Nanobody design against the Luteococcus mini-circle protein

Target, the mini-circle protein from Luteococcus: MSTDRILLEFTLTKFDELFELIGGAGDELANRRPSAQGANSLYAIGAHVLGMVRFWSCTTNRGVEVERDRDAEFTATGSVAELLERAAVERERFITDVVSVRAHSVPARKPEGRDEQWLVSCHGVLLHVFEEICQHLGHAELTRDLLRG

Starting nanobody, numbered sequentially along the chain: QVQLQESGGGLVQAGGSLRLSCAASGRKIIFRATGWYRQAPGKEREFVATIPGVGKINYADSVKGRFTISRDNAKNTVYLQMNSLKPEDTAVYYCAAANIYLGSDGTLDDFNAYWGQGTQVTVSS

Here is the predicted structure of the unmutated complex.
Amino acid sequence: MSTDRILLEFTLTKFDELFELIGGAGDELANRRPSAQGANSLYAIGAHVLGMVRFWSCTTNRGVEVERDRDAEFTATGSVAELLERAAVERERFITDVVSVRAHSVPARKPEGRDEQWLVSCHGVLLHVFEEICQHLGHAELTRDLLRG
Amino acid sequence: QVQLQESGGGLVQAGGSLRLSCAASGRKIIFRATGWYRQAPGKEREFVATIPGVGKINYADSVKGRFTISRDNAKNTVYLQMNSLKPEDTAVYYCAAANIYLGSDGTLDDFNAYWGQGTQVTVSS
């Protein structure tokens, strides 16, 4: 099993855990913001992760421009069932993006003004995606616990 | 990991119909390609149908037009509606699911698939 296949398996596992957590919260809880300043709802965390994954795996690594309204992600609300359907679509796109690039290749469209060490390869970008999903899963777990009281 | 449990098998006369169910627990099938395979005595397990999380449903040529795979995400269940059954459809039918689906021919990668215990379908002449 290649290194990128193992990374893909780990990333998808955490992706699934995040969206199953959000779906399990139900519409009301998932759309509620905690009272802590700057805290996001579970739904907004999910919406942001979908935008983030597509930006790195598709636009950055493959050079395919995709419209993204990052600010809208943080104010997003809606049905968790519809979010999970969107997540299923983006999950399949992510798998395609990962298998479509060589791990050692330079990303096709590196974001302007970014020079992080992991941007030197498509593999490094995918490690960053994994890192972000894990961080957001931890945030979502705490947010759920805070909202339940 | 996902746990899969098949049901709905049994004895049916040729020309008849059966509906198989595959109930999943532990993980959501909305994020997974799920499929049906079958194995007759003394034969290799063979592909029947696959429904991915998103995308094209695939059928083996031998069942096209007679079998229909479907999914109910709310019930976390996949179905196989089998019509116009023939004695050669006699087999143990297995449900399978995969976290990663890359098959261009519609089949699941056995190495990465989770399997149910199977349900017997017997078609008498």
């Amino acid at each position: 099993m290649s290194t990128d296949r193992i990374l893909l398996e780990f990333t998808l596992t955490k992706f699934d855990e995040l969206f199953e957590l959000i779906g399990g919260a139900g519409d009301e809880l998932a759309n509620r913001r905690p009272s802590a300043q700057g805290a996001n709802s579970l739904y907004a965390i999910g919406a942001h992760v979908l935008g983030m994954v597509r930006f790195w795996s598709c636009t950055t690594n493959r050079g395919v421009e995709v419209e993204r309204d990052r600010d809208a992600e943080f104010t997003a609300t809606g049905s968790v069932a519809e979010l999970l359907e969107r997540a299923a679509v983006e999950r399949e796109r992510f798998i395609t993006d990962v298998v479509s690039v060589r791990a050692h290749s330079v990303p096709a469209r590196k974001p302007e003004g970014r020079d992080e060490q992991w941007l030197v390869s498509c593999h490094g970008v995918l490690l960053h995606v994994f890192e972000e999903i894990c961080q957001h899963l931890g945030h979502a777990e705490l947010t759920r616990d805070l909202l339940r009281g | 990991q996902v746990q899969l449990q098949e049901s709905g098998g049994g004895l049916v006369q040729a020309g008849g119909s059966l509906r198989l169910s595959c109930a999943a627990s532990g993980r959501k099938i909305i994020f997974r390609a799920t499929g049906w395979y079958r194995q007759a005595p003394g034969k290799e397990r063979e592909f029947v149908a696959t429904i991915p999380g998103v995308g094209k449903i695939n059928y083996a040529d031998s069942v096209k037009g007679r079998f229909t795979i479907s999914r109910d995400n709310a019930k976390n269940t996949v179905y196989l509606q089998m019509n116009s059954l023939k004695p050669e459809d006699t087999a143990v039918y297995y449900c399978a699911a995969a976290n990663i689906y890359l098959g261009s021919d519609g089949t699941l990668d056995d190495f990465n698939a989770y399997w149910g215990q199977g349900t017997q379908v017997t078609v008498s002449s």

Every structure and binding outcome here is a computational prediction, not a measurement.

1. Problem: What do the binder mutations R27Q and F31L do? Solution: Predicted binding is reduced, so the start remains the working design. Q27 gives up arginine's salt bridges to target E17 and E20. L31 still meets target A87 and A88 but loses the ring's packing against D16, F19 and R91. Either loss could be responsible.

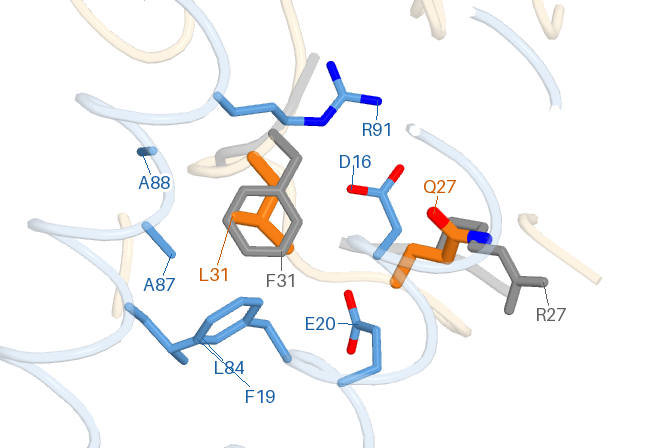
R27Q and F31L near target F19, E20 and R91, with old side chains gray, new ones orange and target residues blue. Here and below, any dashes link polar atoms that lie close in one sampled model; the text follows the consensus of the predictions, so the two can differ.

2. Problem: How does I30D fare? Solution: It scores below the working design. I30 rests against target L84, E85 and A88, whereas D30 finds no lasting partner. A carboxylate probably suits this partly hydrophobic, partly acidic patch poorly.

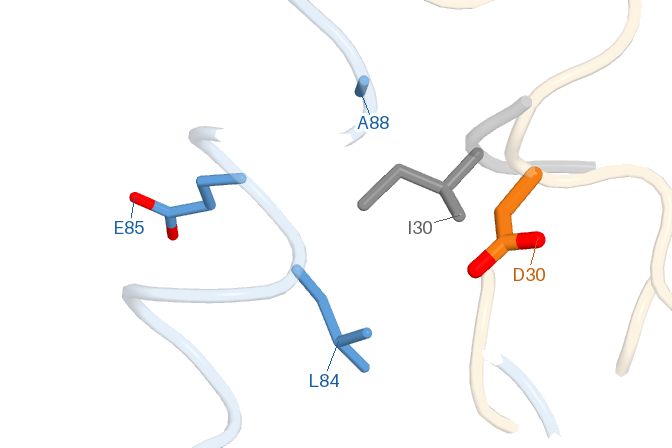
I30D beside target L84, E85 and A88.

3. Problem: What follows from K28S with I30R? Solution: Predicted binding is improved, and both mutations enter the working design. S28 preserves the packing and backbone hydrogen bond with target E20. R30 retains only L84 of isoleucine's partners, while binder N99 gains a hydrogen bond to target E9. Arginine may suit the acidic surroundings, though neither mutation is tested alone.

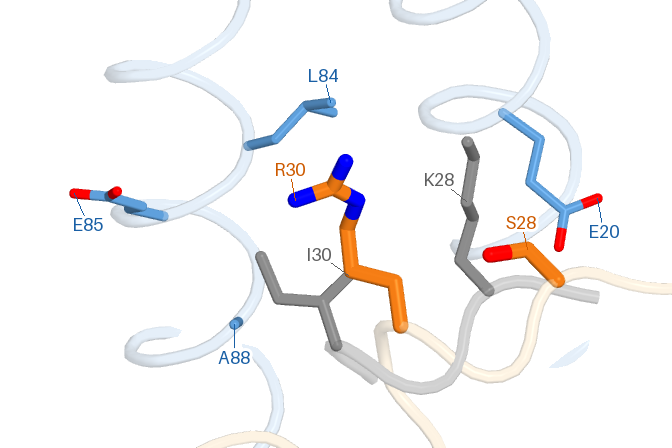
K28S and I30R with target E20, L84, E85 and A88.

4. Problem: What is the effect of V54A with Y101P? Solution: Predicted binding is essentially unchanged, and the working design stays. Alanine covers target A88 and V89 as valine does, and residue 101 only grazes the target in either form. Contacts lost elsewhere, including binder R32's salt bridge to target D16, bring no evident net cost.

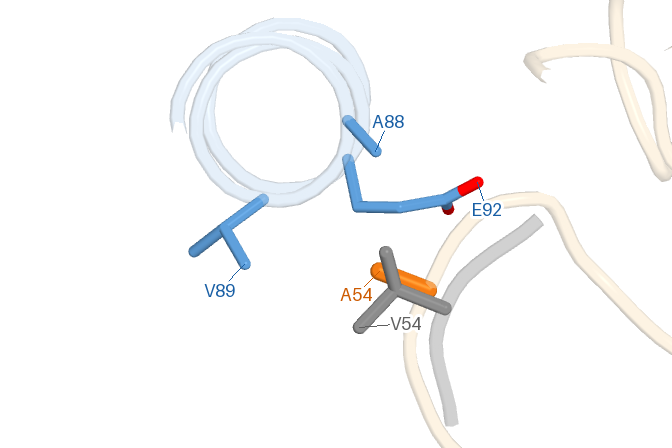
V54A facing target A88, V89 and E92.

5. Problem: How does N99F compare? Solution: It is computed to be unfavorable. The backbone hydrogen bond to target R91 survives, but the hydrogen bond to E9 gives way to packing against E9 and L12. Binder D109 also loses a salt bridge to target R5. Extra hydrophobic contact apparently fails to repay these polar losses.

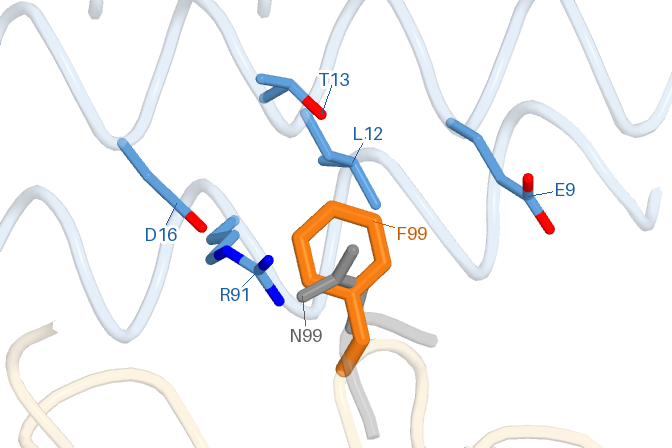
N99F near target E9, L12 and R91.

6. Problem: What if N99F comes with I100V? Solution: The predicted effect is strongly negative. F99 again forfeits the hydrogen bond to target E9, and V100 only brushes the helices where isoleucine sits against target L8 and E9. Comparison with candidate 5 suggests that shortening residue 100 adds its own penalty.

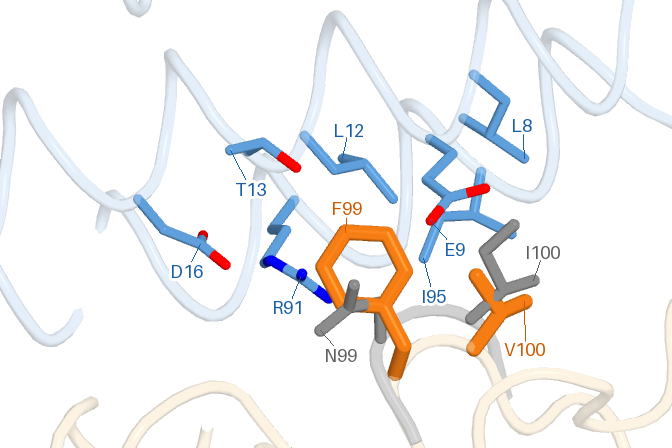
N99F and I100V with target L8, E9, L12 and I95.

7. Problem: How does I100V behave alongside Y101P? Solution: This candidate scores below the working design. V100 keeps target L8 and trades E9 for I95, P101 makes no stable contact, and binder L102 leaves target V99. The smaller valine may fit less well, but proline could also reshape the loop.

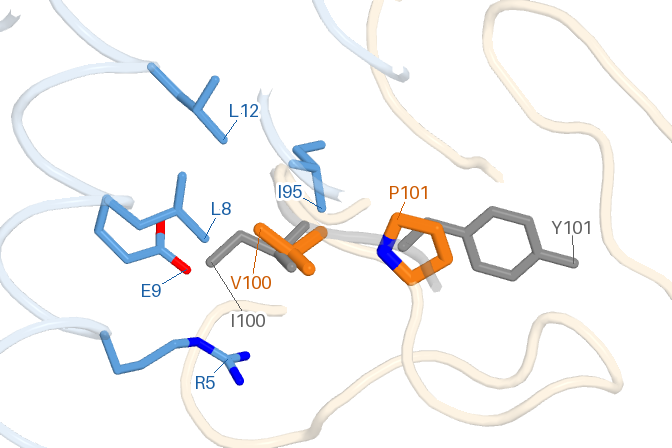
I100V and Y101P near target L8, E9 and I95.

8. Problem: What comes of N99W with I100Q? Solution: Predicted binding is greatly reduced. The candidate cannot be placed reliably on the target, so its contacts are unknown. The mutations replace the side chains that hydrogen-bond to target E9 and lie against L8 and E9, a plausible source of the damage.

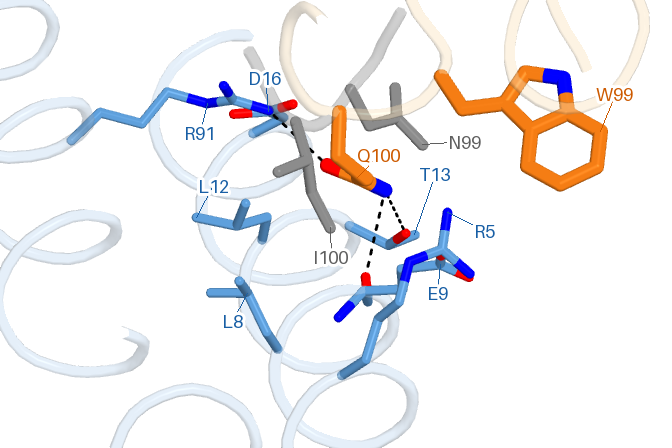
N99W and I100Q with target L8, E9, L12 and R91.

9. Problem: What does I100Q do alone? Solution: It scores far below the working design. Glutamine forms hydrogen bonds with target R5, including its backbone, in place of packing against L8 and E9, and binder L102 loses target V99. This site seems to need a well-fitting nonpolar side chain more than added hydrogen bonds.

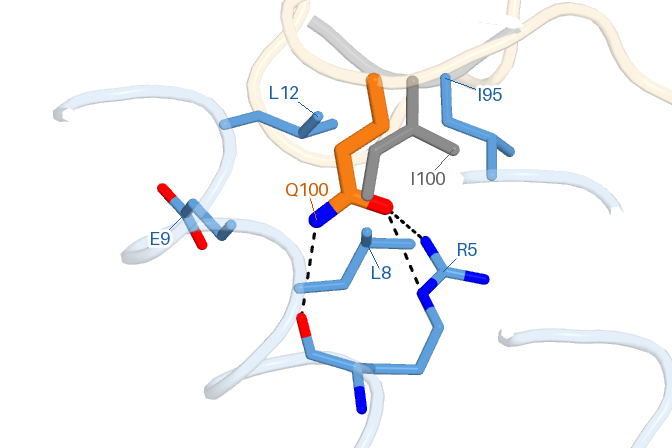
I100Q beside target R5, L8 and E9.

10. Problem: How do R30K and L102F fare together? Solution: The pair is computed to be highly unfavorable. In the working design, R30 touches target L84 and L102 touches target V99. The candidate has no dependable modelled arrangement, so contacts cannot explain the drop or say which mutation causes it.

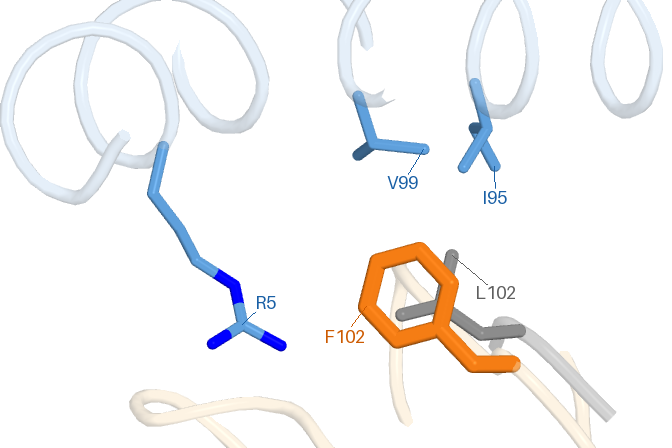
L102F with target R5, I95 and V99.

11. Problem: What happens with P52T? Solution: The predicted effect is neutral, and the mutation is not kept. P52 has no consistent target partner, and threonine merely skims target E92. Binder V54 regains packing against E92 without evident benefit.

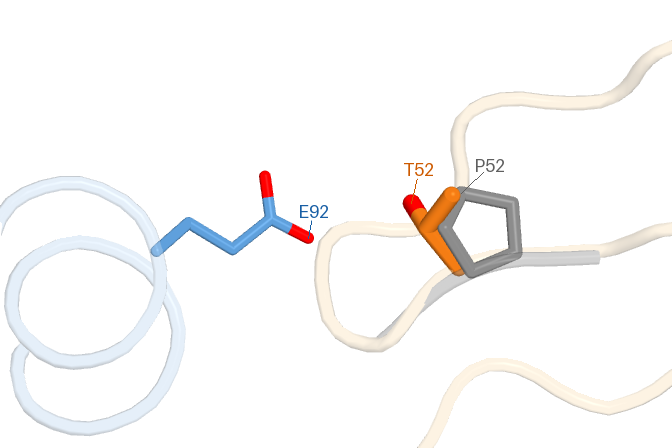
P52T near target E92.

12. Problem: What results from A33L with V54A? Solution: The predicted effect is positive, and both mutations join the working design. A54 keeps target A88 and V89 and adds a backbone hydrogen bond to E92. Binder Y101 now lies against E92 and hydrogen-bonds to it, and N99 gains a hydrogen bond to target R91, although R32 loses its salt bridge to target D16. Residue 33 stays off the interface, so any contribution is presumably indirect. Neither mutation can take sole credit.

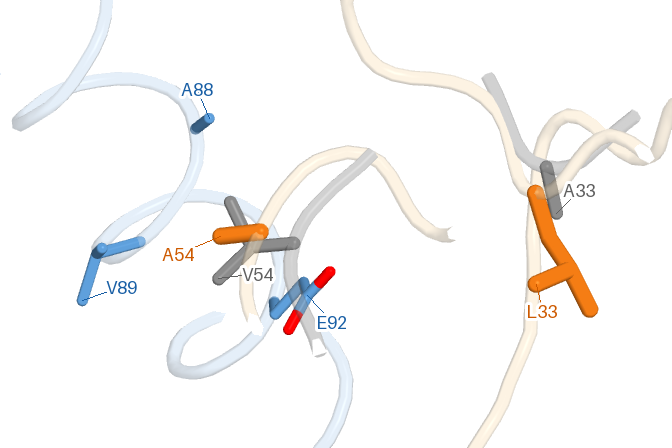
A33L and V54A with target A88, V89 and E92.

13. Problem: What do Y101P and N112M do together? Solution: Predicted binding is sharply reduced. Proline meets target I95 but loses tyrosine's hydrogen bond and packing with E92, while M112 loses asparagine's contact with target R5. Hydrogen bonds from binder A54 to E92 and N99 to target R91 also vanish. Y101 may matter more than in candidate 4 now that it engages E92, but N112M could share the blame.

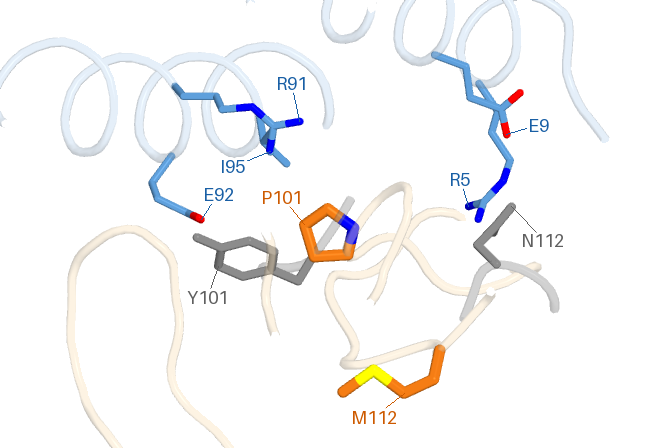
Y101P and N112M near target R5, R91, E92 and I95.

14. Problem: How does R27L with F31D compare? Solution: It scores far below the working design, and no trustworthy placement emerges. Leucine cannot reproduce R27's salt bridge to target E17. Aspartate puts a charge where F31 nestles among target D16, F19, A87, A88 and R91, probably a poor match for a largely nonpolar pocket with an acidic edge.

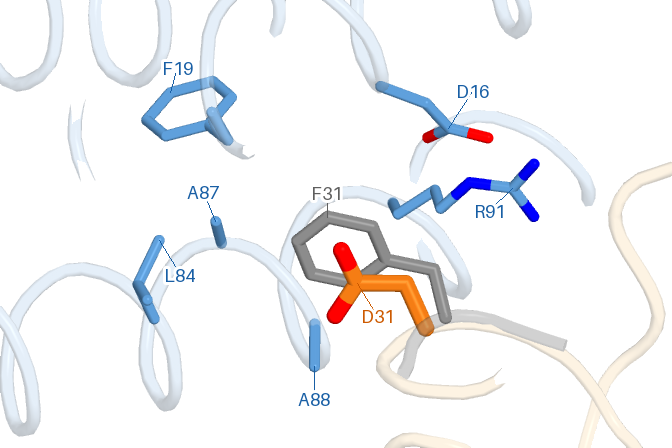
F31D, laid onto the earlier design's pose, among target D16, F19, A87, A88 and R91.

15. Problem: What is the effect of I100W? Solution: It is computed to be unfavorable. Like isoleucine, tryptophan meets target L8 and L12, and it also reaches R5 and I95 and hydrogen-bonds to E9. However, binder A54 and N99 each lose a hydrogen bond, to target E92 and R91 respectively, and Y101 loses its packing against E92. The bulky ring may displace its neighbors.

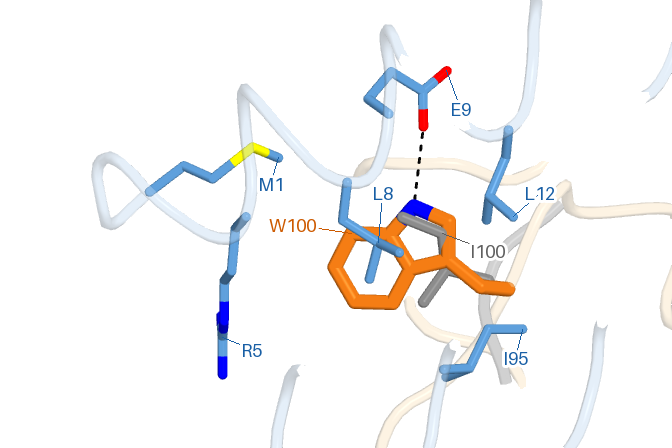
I100W with target R5, L8, E9, L12 and I95.

16. Problem: How does R32W fare? Solution: Predicted binding is improved, and the mutation is kept. R32 by now makes only glancing contact with target D16, whereas W32 hydrogen-bonds to it. Binder R27 gains packing against target T13, and F31 against target F15. The neutral indole may help by serving D16 without placing a positive charge near target R91.

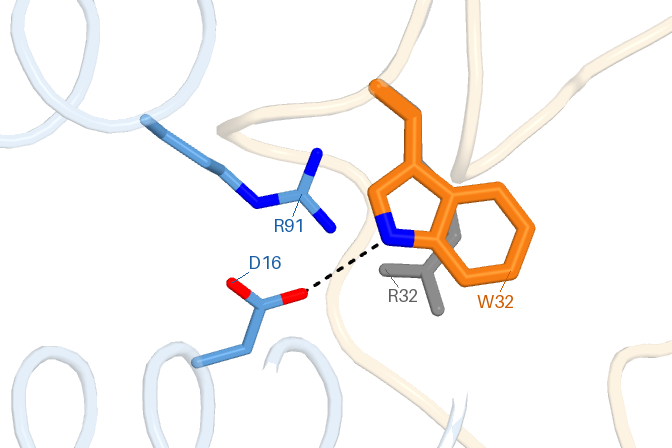
R32W beside target D16 and R91.

The best design overall is candidate 16, which carries K28S, I30R, R32W, A33L and V54A and scores far above the start, with a confidently predicted interface.

Final nanobody: QVQLQESGGGLVQAGGSLRLSCAASGRSIRFWLTGWYRQAPGKEREFVATIPGAGKINYADSVKGRFTISRDNAKNTVYLQMNSLKPEDTAVYYCAAANIYLGSDGTLDDFNAYWGQGTQVTVSS

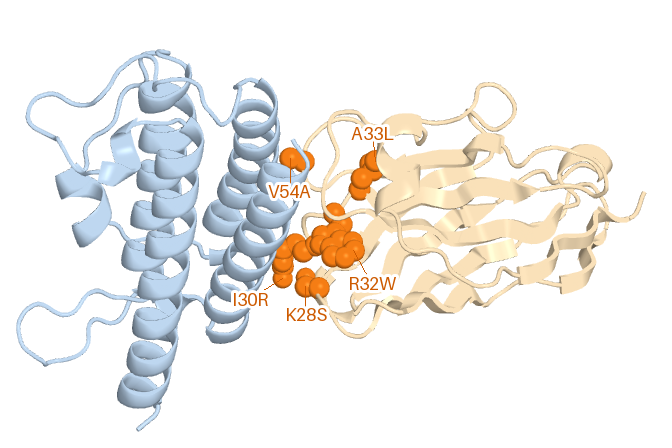
The whole final complex, with the target pale blue, the binder pale orange and side chains that differ from the start as orange spheres.

The predictions favor a binder that combines fitted nonpolar packing with hydrogen bonds to the acidic residues of the target's helices. In CDR1, that means an aromatic F31 in the pocket around target F15, F19, A87, A88 and R91, and a neutral donor, W32, at target D16. Around them, binder R27 and R30 end up in salt bridges with target E9 and E20 respectively, and S28 hydrogen-bonds to E20. In CDR2, a small A54 suffices against target A88 and V89 while forming a backbone hydrogen bond with E92. In CDR3, the favored set is a polar N99 at target E9 and R91, a medium-sized hydrophobic I100 at L8 and E9, a hydrogen-bonding Y101 at E92, and an aliphatic L102 at I95 and V99.

The predictions argue against aspartate at binder position 30, phenylalanine at 99, and a smaller, polar or much bulkier residue at 100. Replacing R27, F31, L102 or an engaged Y101 also looks risky, though that evidence comes only from paired mutations.